# Reading an antibody interface with PurS

The starting design is an antibody Fv modelled against bacterial PurS, a subunit of phosphoribosylformylglycinamidine synthase. All structures and shifts in binding described here come from computation, not experiment.

Target: MRYNIRIAVERKKGVADPEGKTIFEALGRLGYEKVKSVRVAKLFDVVINAKNENEAKSVAEEISERVLSNPVIETFTILSISETGDGGNE

Starting design: VH: EVQLVESGGGLVQPGGSLRLSCAASGFTISDYNIHWVRQAPGKGLEWVASILIGEDLISYADSVKGRFTISADTSKNTAYLQMNSLRAEDTAVYYCARGPYSLFLHYMDYWGQGTLVTVSS VL: DIQMTQSPSSLSASVGDRVTITCRASQSISYNLAWYQQKPGKAPKLLIYSVDKLQSGVPSRFSGSRSGTDFTLTISSLQPEDFATYYCQQFDVSNSITITFGQGTKVEIK

Numbering runs sequentially along each chain. Heavy-chain CDR-H3 lies across the target's strands around Glu10, Arg39 and Thr77. Light-chain Tyr31 pairs backbone to backbone with target Leu79, while charged light-chain residues meet Glu53, Lys57 and Glu61 on a target helix.

Each variant is built from and compared with the current lead, initially this design.

## The loops around the target's strands

Problem: What follows from the conservative light-chain swaps S30T and I97V?

Solution: They are predicted to be harmless, and the lead stays. Light-chain Ser30 only grazes target Leu79, and neither replacement holds a steady contact, so little seems at stake.

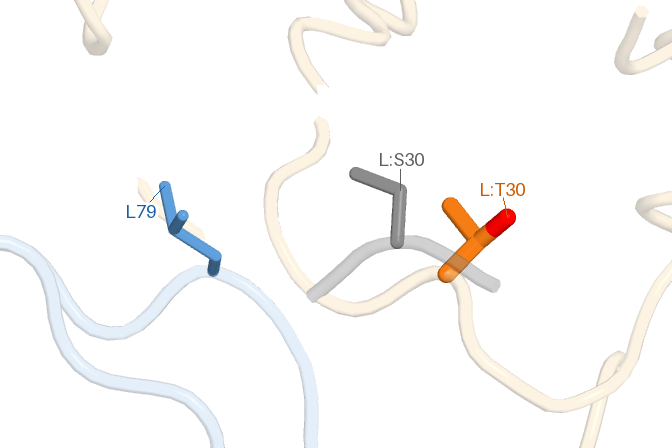
Light-chain S30T beside Leu79, with the old side chain gray, the new one orange and the target blue. In every panel, a dashed line is a polar contact in that particular model; the description keeps to bonds found in a majority of the models.

Problem: How do heavy-chain D31I and Y101E fare?

Solution: Predicted affinity is far lower, with no reliable placement on the target. Both original residues rest against target Lys13, and the tyrosine also contacts Lys12 and hydrogen-bonds to Arg39. Glutamate offers complementary charge but probably cannot replace the ring's packing.

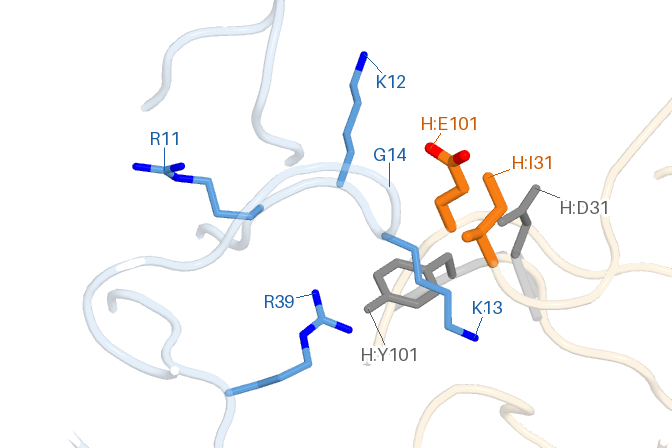
Heavy-chain D31I and Y101E near target Lys12, Lys13 and Arg39.

Problem: What about heavy-chain S30Y with light-chain S50W?

Solution: This variant is predicted to bind far worse, and its position becomes uncertain. The serines skim target Lys13 and Lys57, respectively, and one or both sites may lack room for a ring.

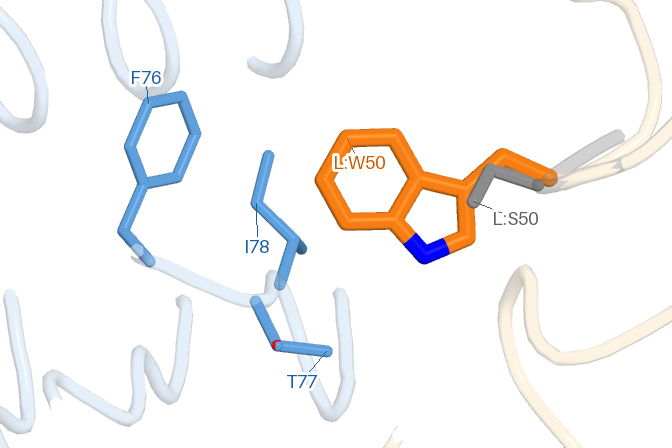
Light-chain S50W beside target Phe76, Thr77 and Ile78.

Problem: Suppose CDR-H3 takes heavy-chain Y101H and F104I?

Solution: The pair is predicted to be very damaging, leaving no dependable pose. The original phenylalanine spans target Ala8, Glu10, Ala41, Thr77 and Leu79. Isoleucine may cover that patch poorly, although the tyrosine is lost too.

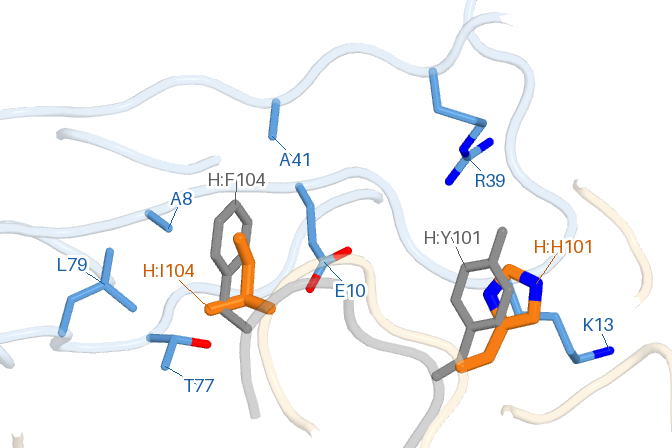
Heavy-chain Y101H and F104I with target residues including Lys13, Ala41 and Leu79.

Problem: What does heavy-chain Y101R do alone?

Solution: Predicted affinity falls steeply, and no convincing complex emerges. Arginine would put positive charge where the tyrosine lies against target Lys12, Lys13 and Arg39. Since every variant lacking this tyrosine suffers, its packing probably matters too.

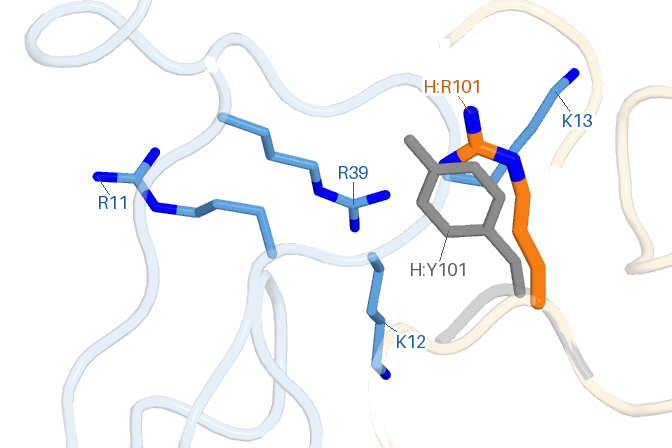
Heavy-chain Y101R among target Arg11, Lys12, Lys13 and Arg39.

Problem: How does light-chain I29L, in CDR-L1, compare?

Solution: It is predicted to be helpful and becomes the current lead. Either side chain only brushes target Leu79 and Ser80. Light-chain Tyr31 gains packing against target Ser80, but it also does so in the neutral S30T and I97V variant, so the contacts leave the benefit unexplained.

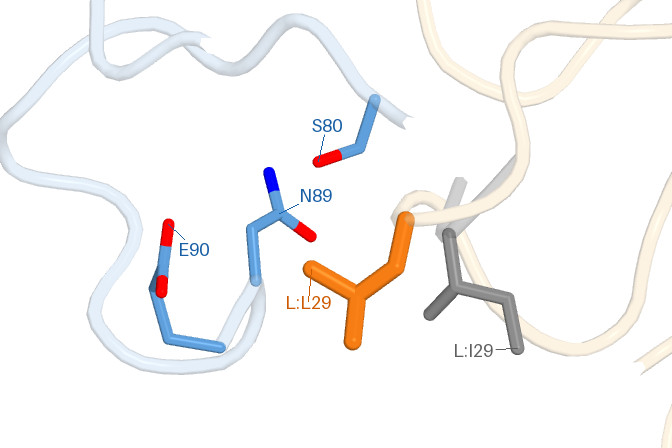
Light-chain I29L near target Ser80, Asn89 and Glu90.

Problem: What comes of heavy-chain L105W with light-chain S28V?

Solution: The variant is predicted to bind worse. Tryptophan keeps leucine's packing against target Thr77 and adds a hydrogen bond, while light-chain position 28 stays out of contact. Light-chain Tyr31, however, loses target Ser80. An extra hydrogen bond guarantees nothing.

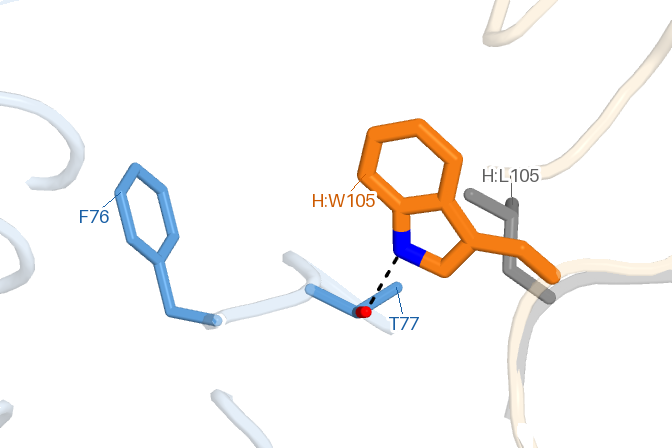
Heavy-chain L105W beside target Phe76 and Thr77.

Problem: What happens with heavy-chain S102N, one polar residue for another?

Solution: It is predicted to be harmful. Serine hydrogen-bonds to target Glu10, whereas asparagine only grazes Glu10, Thr75 and Thr77. The short hydroxyl seems to have the reach this bond needs.

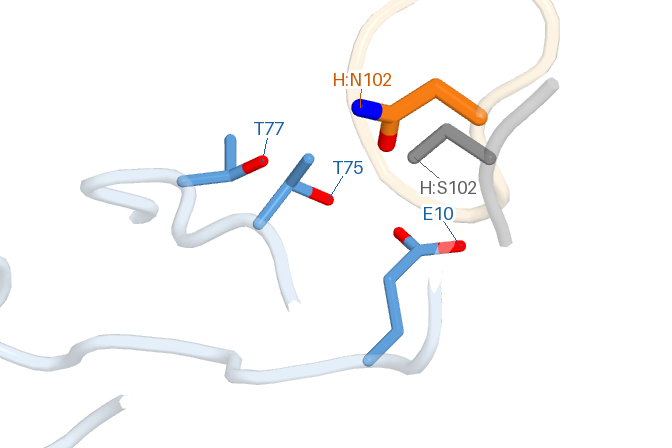
Heavy-chain S102N with target Glu10, Thr75 and Thr77.

Problem: How do heavy-chain L103K and light-chain N32G perform?

Solution: Predicted affinity is much lower, without a trustworthy pose. Leucine lies against target Arg39, which could repel lysine. Glycine also removes a side chain that, in the starting design, hydrogen-bonds to the backbone of target Ile78. Either swap could be responsible.

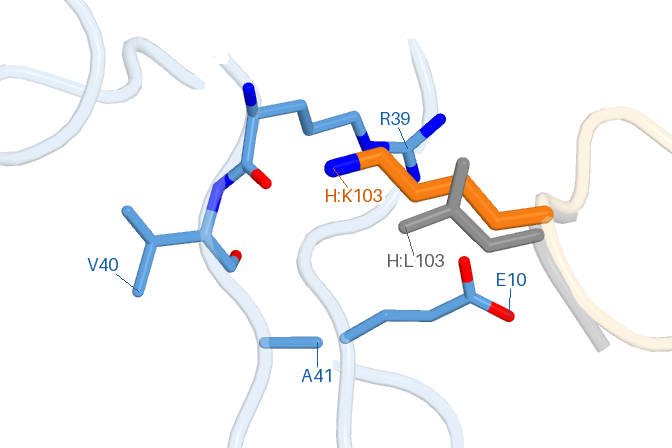
Heavy-chain L103K, laid onto the earlier design's pose, near target Glu10 and Arg39.

Problem: Do light-chain S28G and S30N change anything?

Solution: Predicted binding is about the same, so the lead stands. The glycine skims target Ile81, and the asparagine, like the serine before it, scarcely reaches Leu79. Both positions appear peripheral.

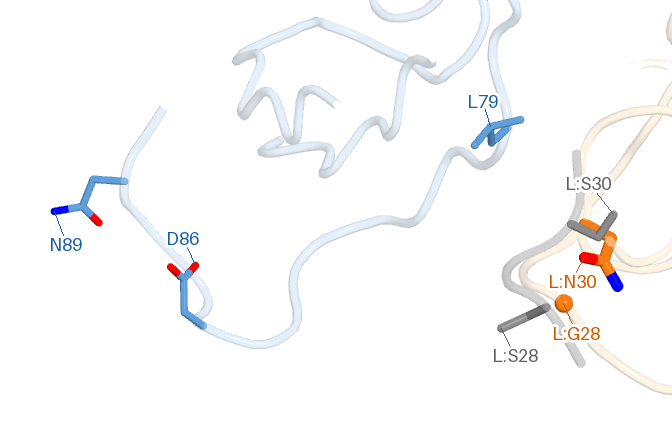
Light-chain S28G and S30N near target Leu79, Asp86 and Asn89.

Problem: What about heavy-chain L103F with light-chain I97P?

Solution: The pair is predicted to be advantageous and is carried forward. Phenylalanine keeps leucine's backbone hydrogen bond to target Glu10 and its packing against Arg39, whose flat, charged group can suit a ring. The CDR-L3 proline makes no steady contact but might reshape its loop. Light-chain Leu29 now meets target Ser82, and light-chain Tyr31 shifts a hydrogen bond from target Lys57 to Glu53. Neither swap can claim sole credit.

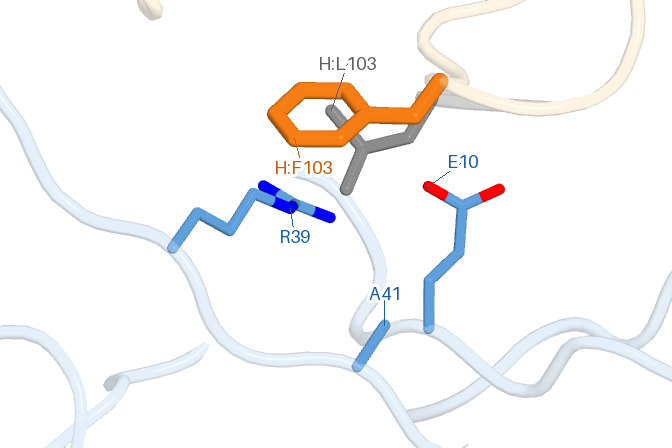
Heavy-chain L103F with target Glu10, Arg39 and Ala41.

## CDR-H2 and the target's loops

Problem: How do heavy-chain G54D and D56Y fare together?

Solution: Predicted affinity is higher, and both join the lead. Where glycine has no lasting contact, aspartate forms a salt bridge with target Lys13. Tyrosine lies against target Lys36, which the old aspartate hardly reaches, and heavy-chain Glu55 gains a hydrogen bond to target Ser37. Charge pairing and packing may both contribute.

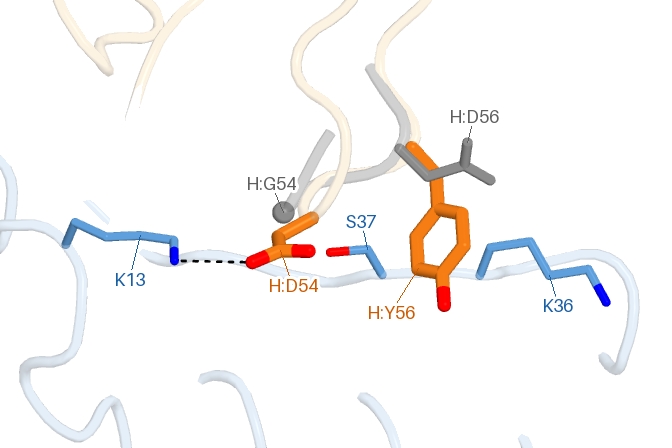
Heavy-chain G54D and D56Y near target Lys13, Lys36 and Ser37.

Problem: What is the effect of heavy-chain E55S?

Solution: It is predicted to be tolerated, leaving the lead unchanged. Serine gives up the salt bridge to target Arg39 but still holds Ser37 through a backbone hydrogen bond. Glutamate's bridge apparently brings little net benefit.

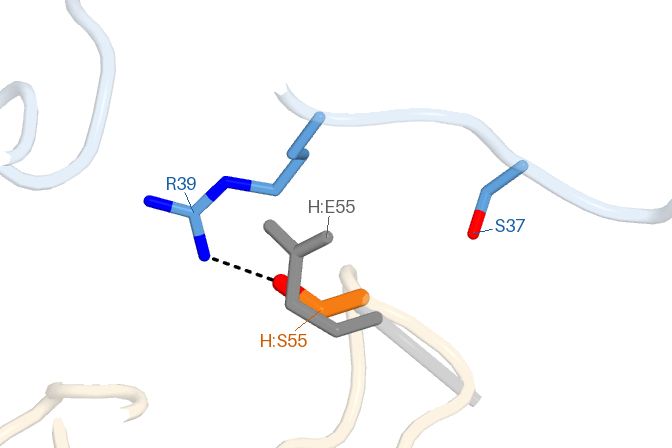
Heavy-chain E55S beside target Ser37 and Arg39.

Problem: And heavy-chain E55D?

Solution: This variant is predicted to bind better and takes the lead. Aspartate keeps the bonds to target Ser37 and Arg39 and adds packing against Arg39. Since serine roughly matches glutamate, the gain probably reflects how snugly the shorter acid fits, more than charge alone.

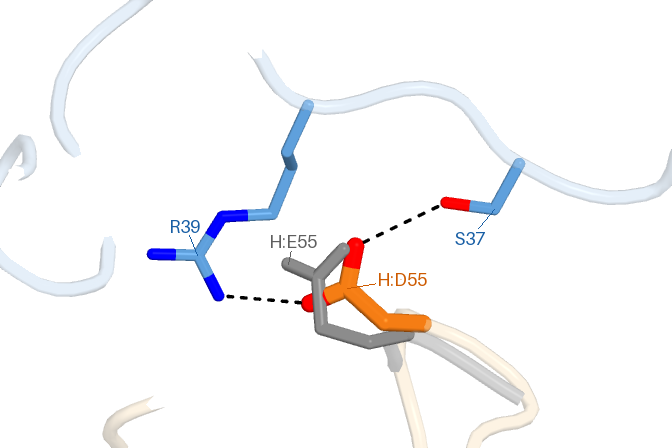
Heavy-chain E55D beside target Ser37 and Arg39.

## The light chain along the strands

Problem: What does light-chain N32R do in CDR-L1?

Solution: Predicted affinity is lower. In the current lead, asparagine only brushes target Leu79. Arginine packs against it, and heavy-chain Asp31 gains a salt bridge to target Lys13, so the contacts do not explain the loss.

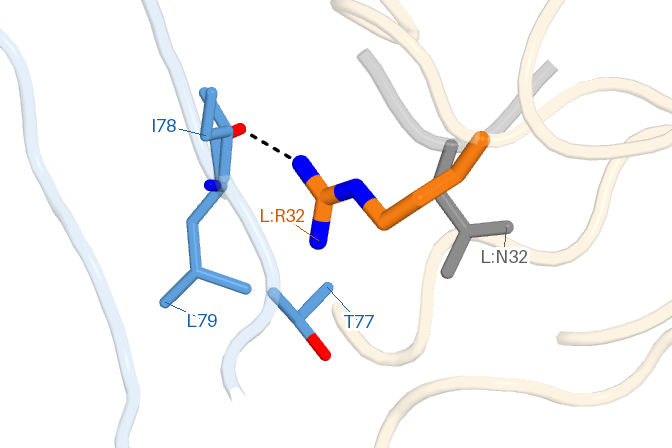
Light-chain N32R near target Thr77, Ile78 and Leu79.

Problem: How does light-chain V93Y fare alongside heavy-chain D55E?

Solution: The combination is predicted to be harmful. In CDR-L3, tyrosine meets target Leu79 as valine does. Glutamate keeps the salt bridge to target Arg39 but loses the packing there and the hydrogen bond to Ser37. Undoing the earlier swap plausibly accounts for the drop, leaving tyrosine's effect unknown.

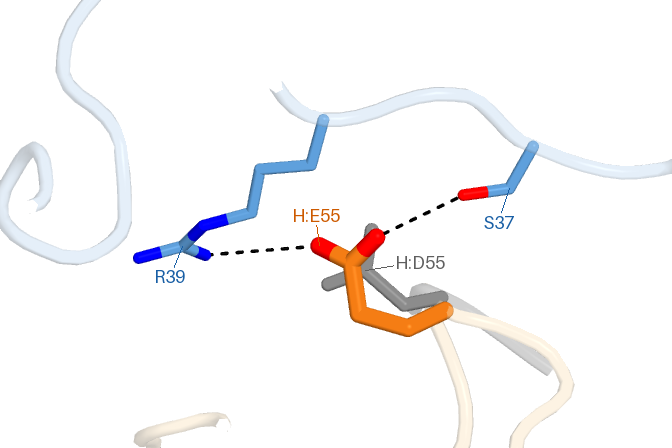
Heavy-chain D55E with target Ser37 and Arg39.

## CDR-H3 around target Glu10

Problem: What follows from heavy-chain S102E?

Solution: It is predicted to bind far worse. Glutamate hydrogen-bonds to target Thr75 but loses serine's bond to Glu10, pressing against that acid instead. Heavy-chain Asp55 also loses its bond to target Ser37. Charge repulsion may explain why this costs more than asparagine.

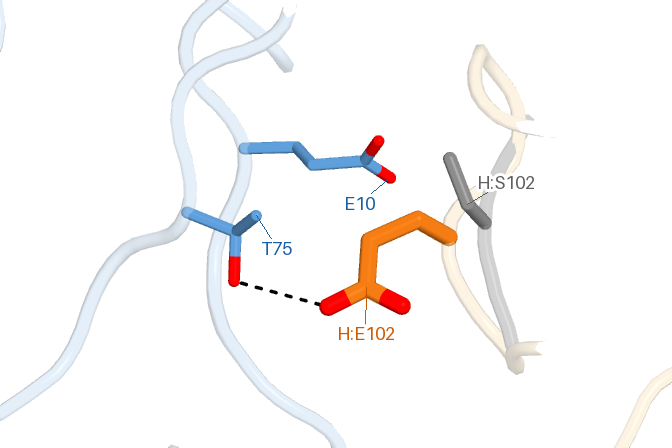
Heavy-chain S102E beside target Glu10 and Thr75.

Problem: How does heavy-chain F104D compare?

Solution: This swap is predicted to be severely damaging. Aspartate still contacts target Ala8, Thr77 and Leu79, but loses Ala41 and brings like charge near Glu10. The largely nonpolar patch probably prefers a broad, uncharged ring.

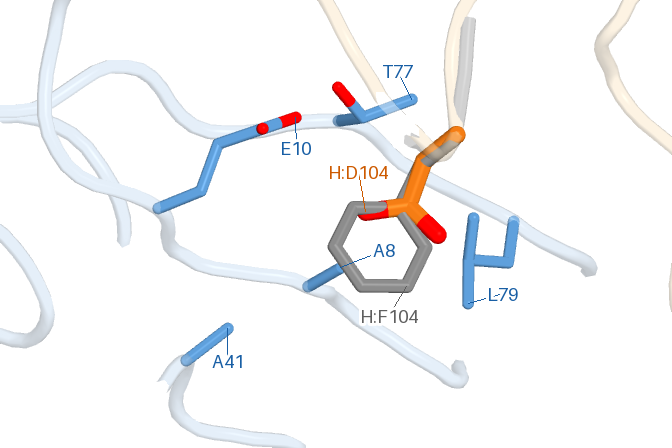
Heavy-chain F104D among target Ala8, Glu10, Ala41, Thr77 and Leu79.

## The whole interface

The best design carries heavy-chain G54D, E55D, D56Y and L103F with light-chain I29L and I97P. It is predicted to bind far better than the start, with a confidently modelled interface.

Final design: VH: EVQLVESGGGLVQPGGSLRLSCAASGFTISDYNIHWVRQAPGKGLEWVASILIDDYLISYADSVKGRFTISADTSKNTAYLQMNSLRAEDTAVYYCARGPYSFFLHYMDYWGQGTLVTVSS VL: DIQMTQSPSSLSASVGDRVTITCRASQSLSYNLAWYQQKPGKAPKLLIYSVDKLQSGVPSRFSGSRSGTDFTLTISSLQPEDFATYYCQQFDVSNSPTITFGQGTKVEIK

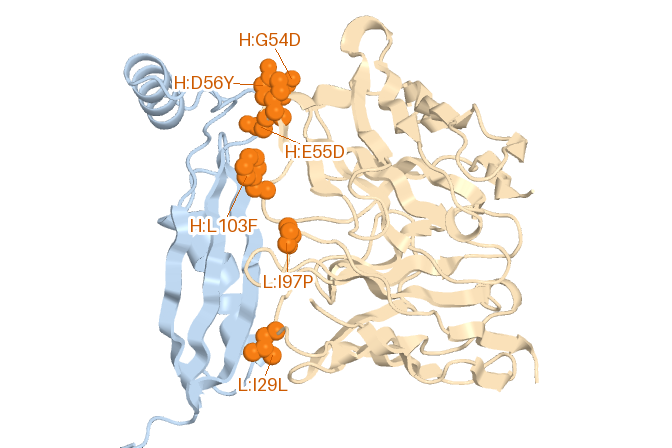
The final complex, with the target pale blue, the binder pale orange and the changed side chains as orange spheres.

The predictions favor a heavy-chain core with Tyr101 against target Lys13, a small hydroxyl at 102 for target Glu10, a hydrophobic residue at 103 against target Arg39, and Phe104 over the strands. Beside it, they favor heavy-chain Asp54, Asp55 and Tyr56, facing target Lys13, Arg39 and Lys36, respectively.

On the light chain, they favor Leu29 and tolerate small swaps at position 30. Light-chain Tyr31 and the salt bridges to the target helix persist, though no swap tests them.

They disfavor replacing the core aromatics, lengthening heavy-chain Ser102, and placing acids near target Glu10 or positive charges near target Arg39. Added bulk elsewhere deserves caution, because extra contacts can accompany lower predicted affinity.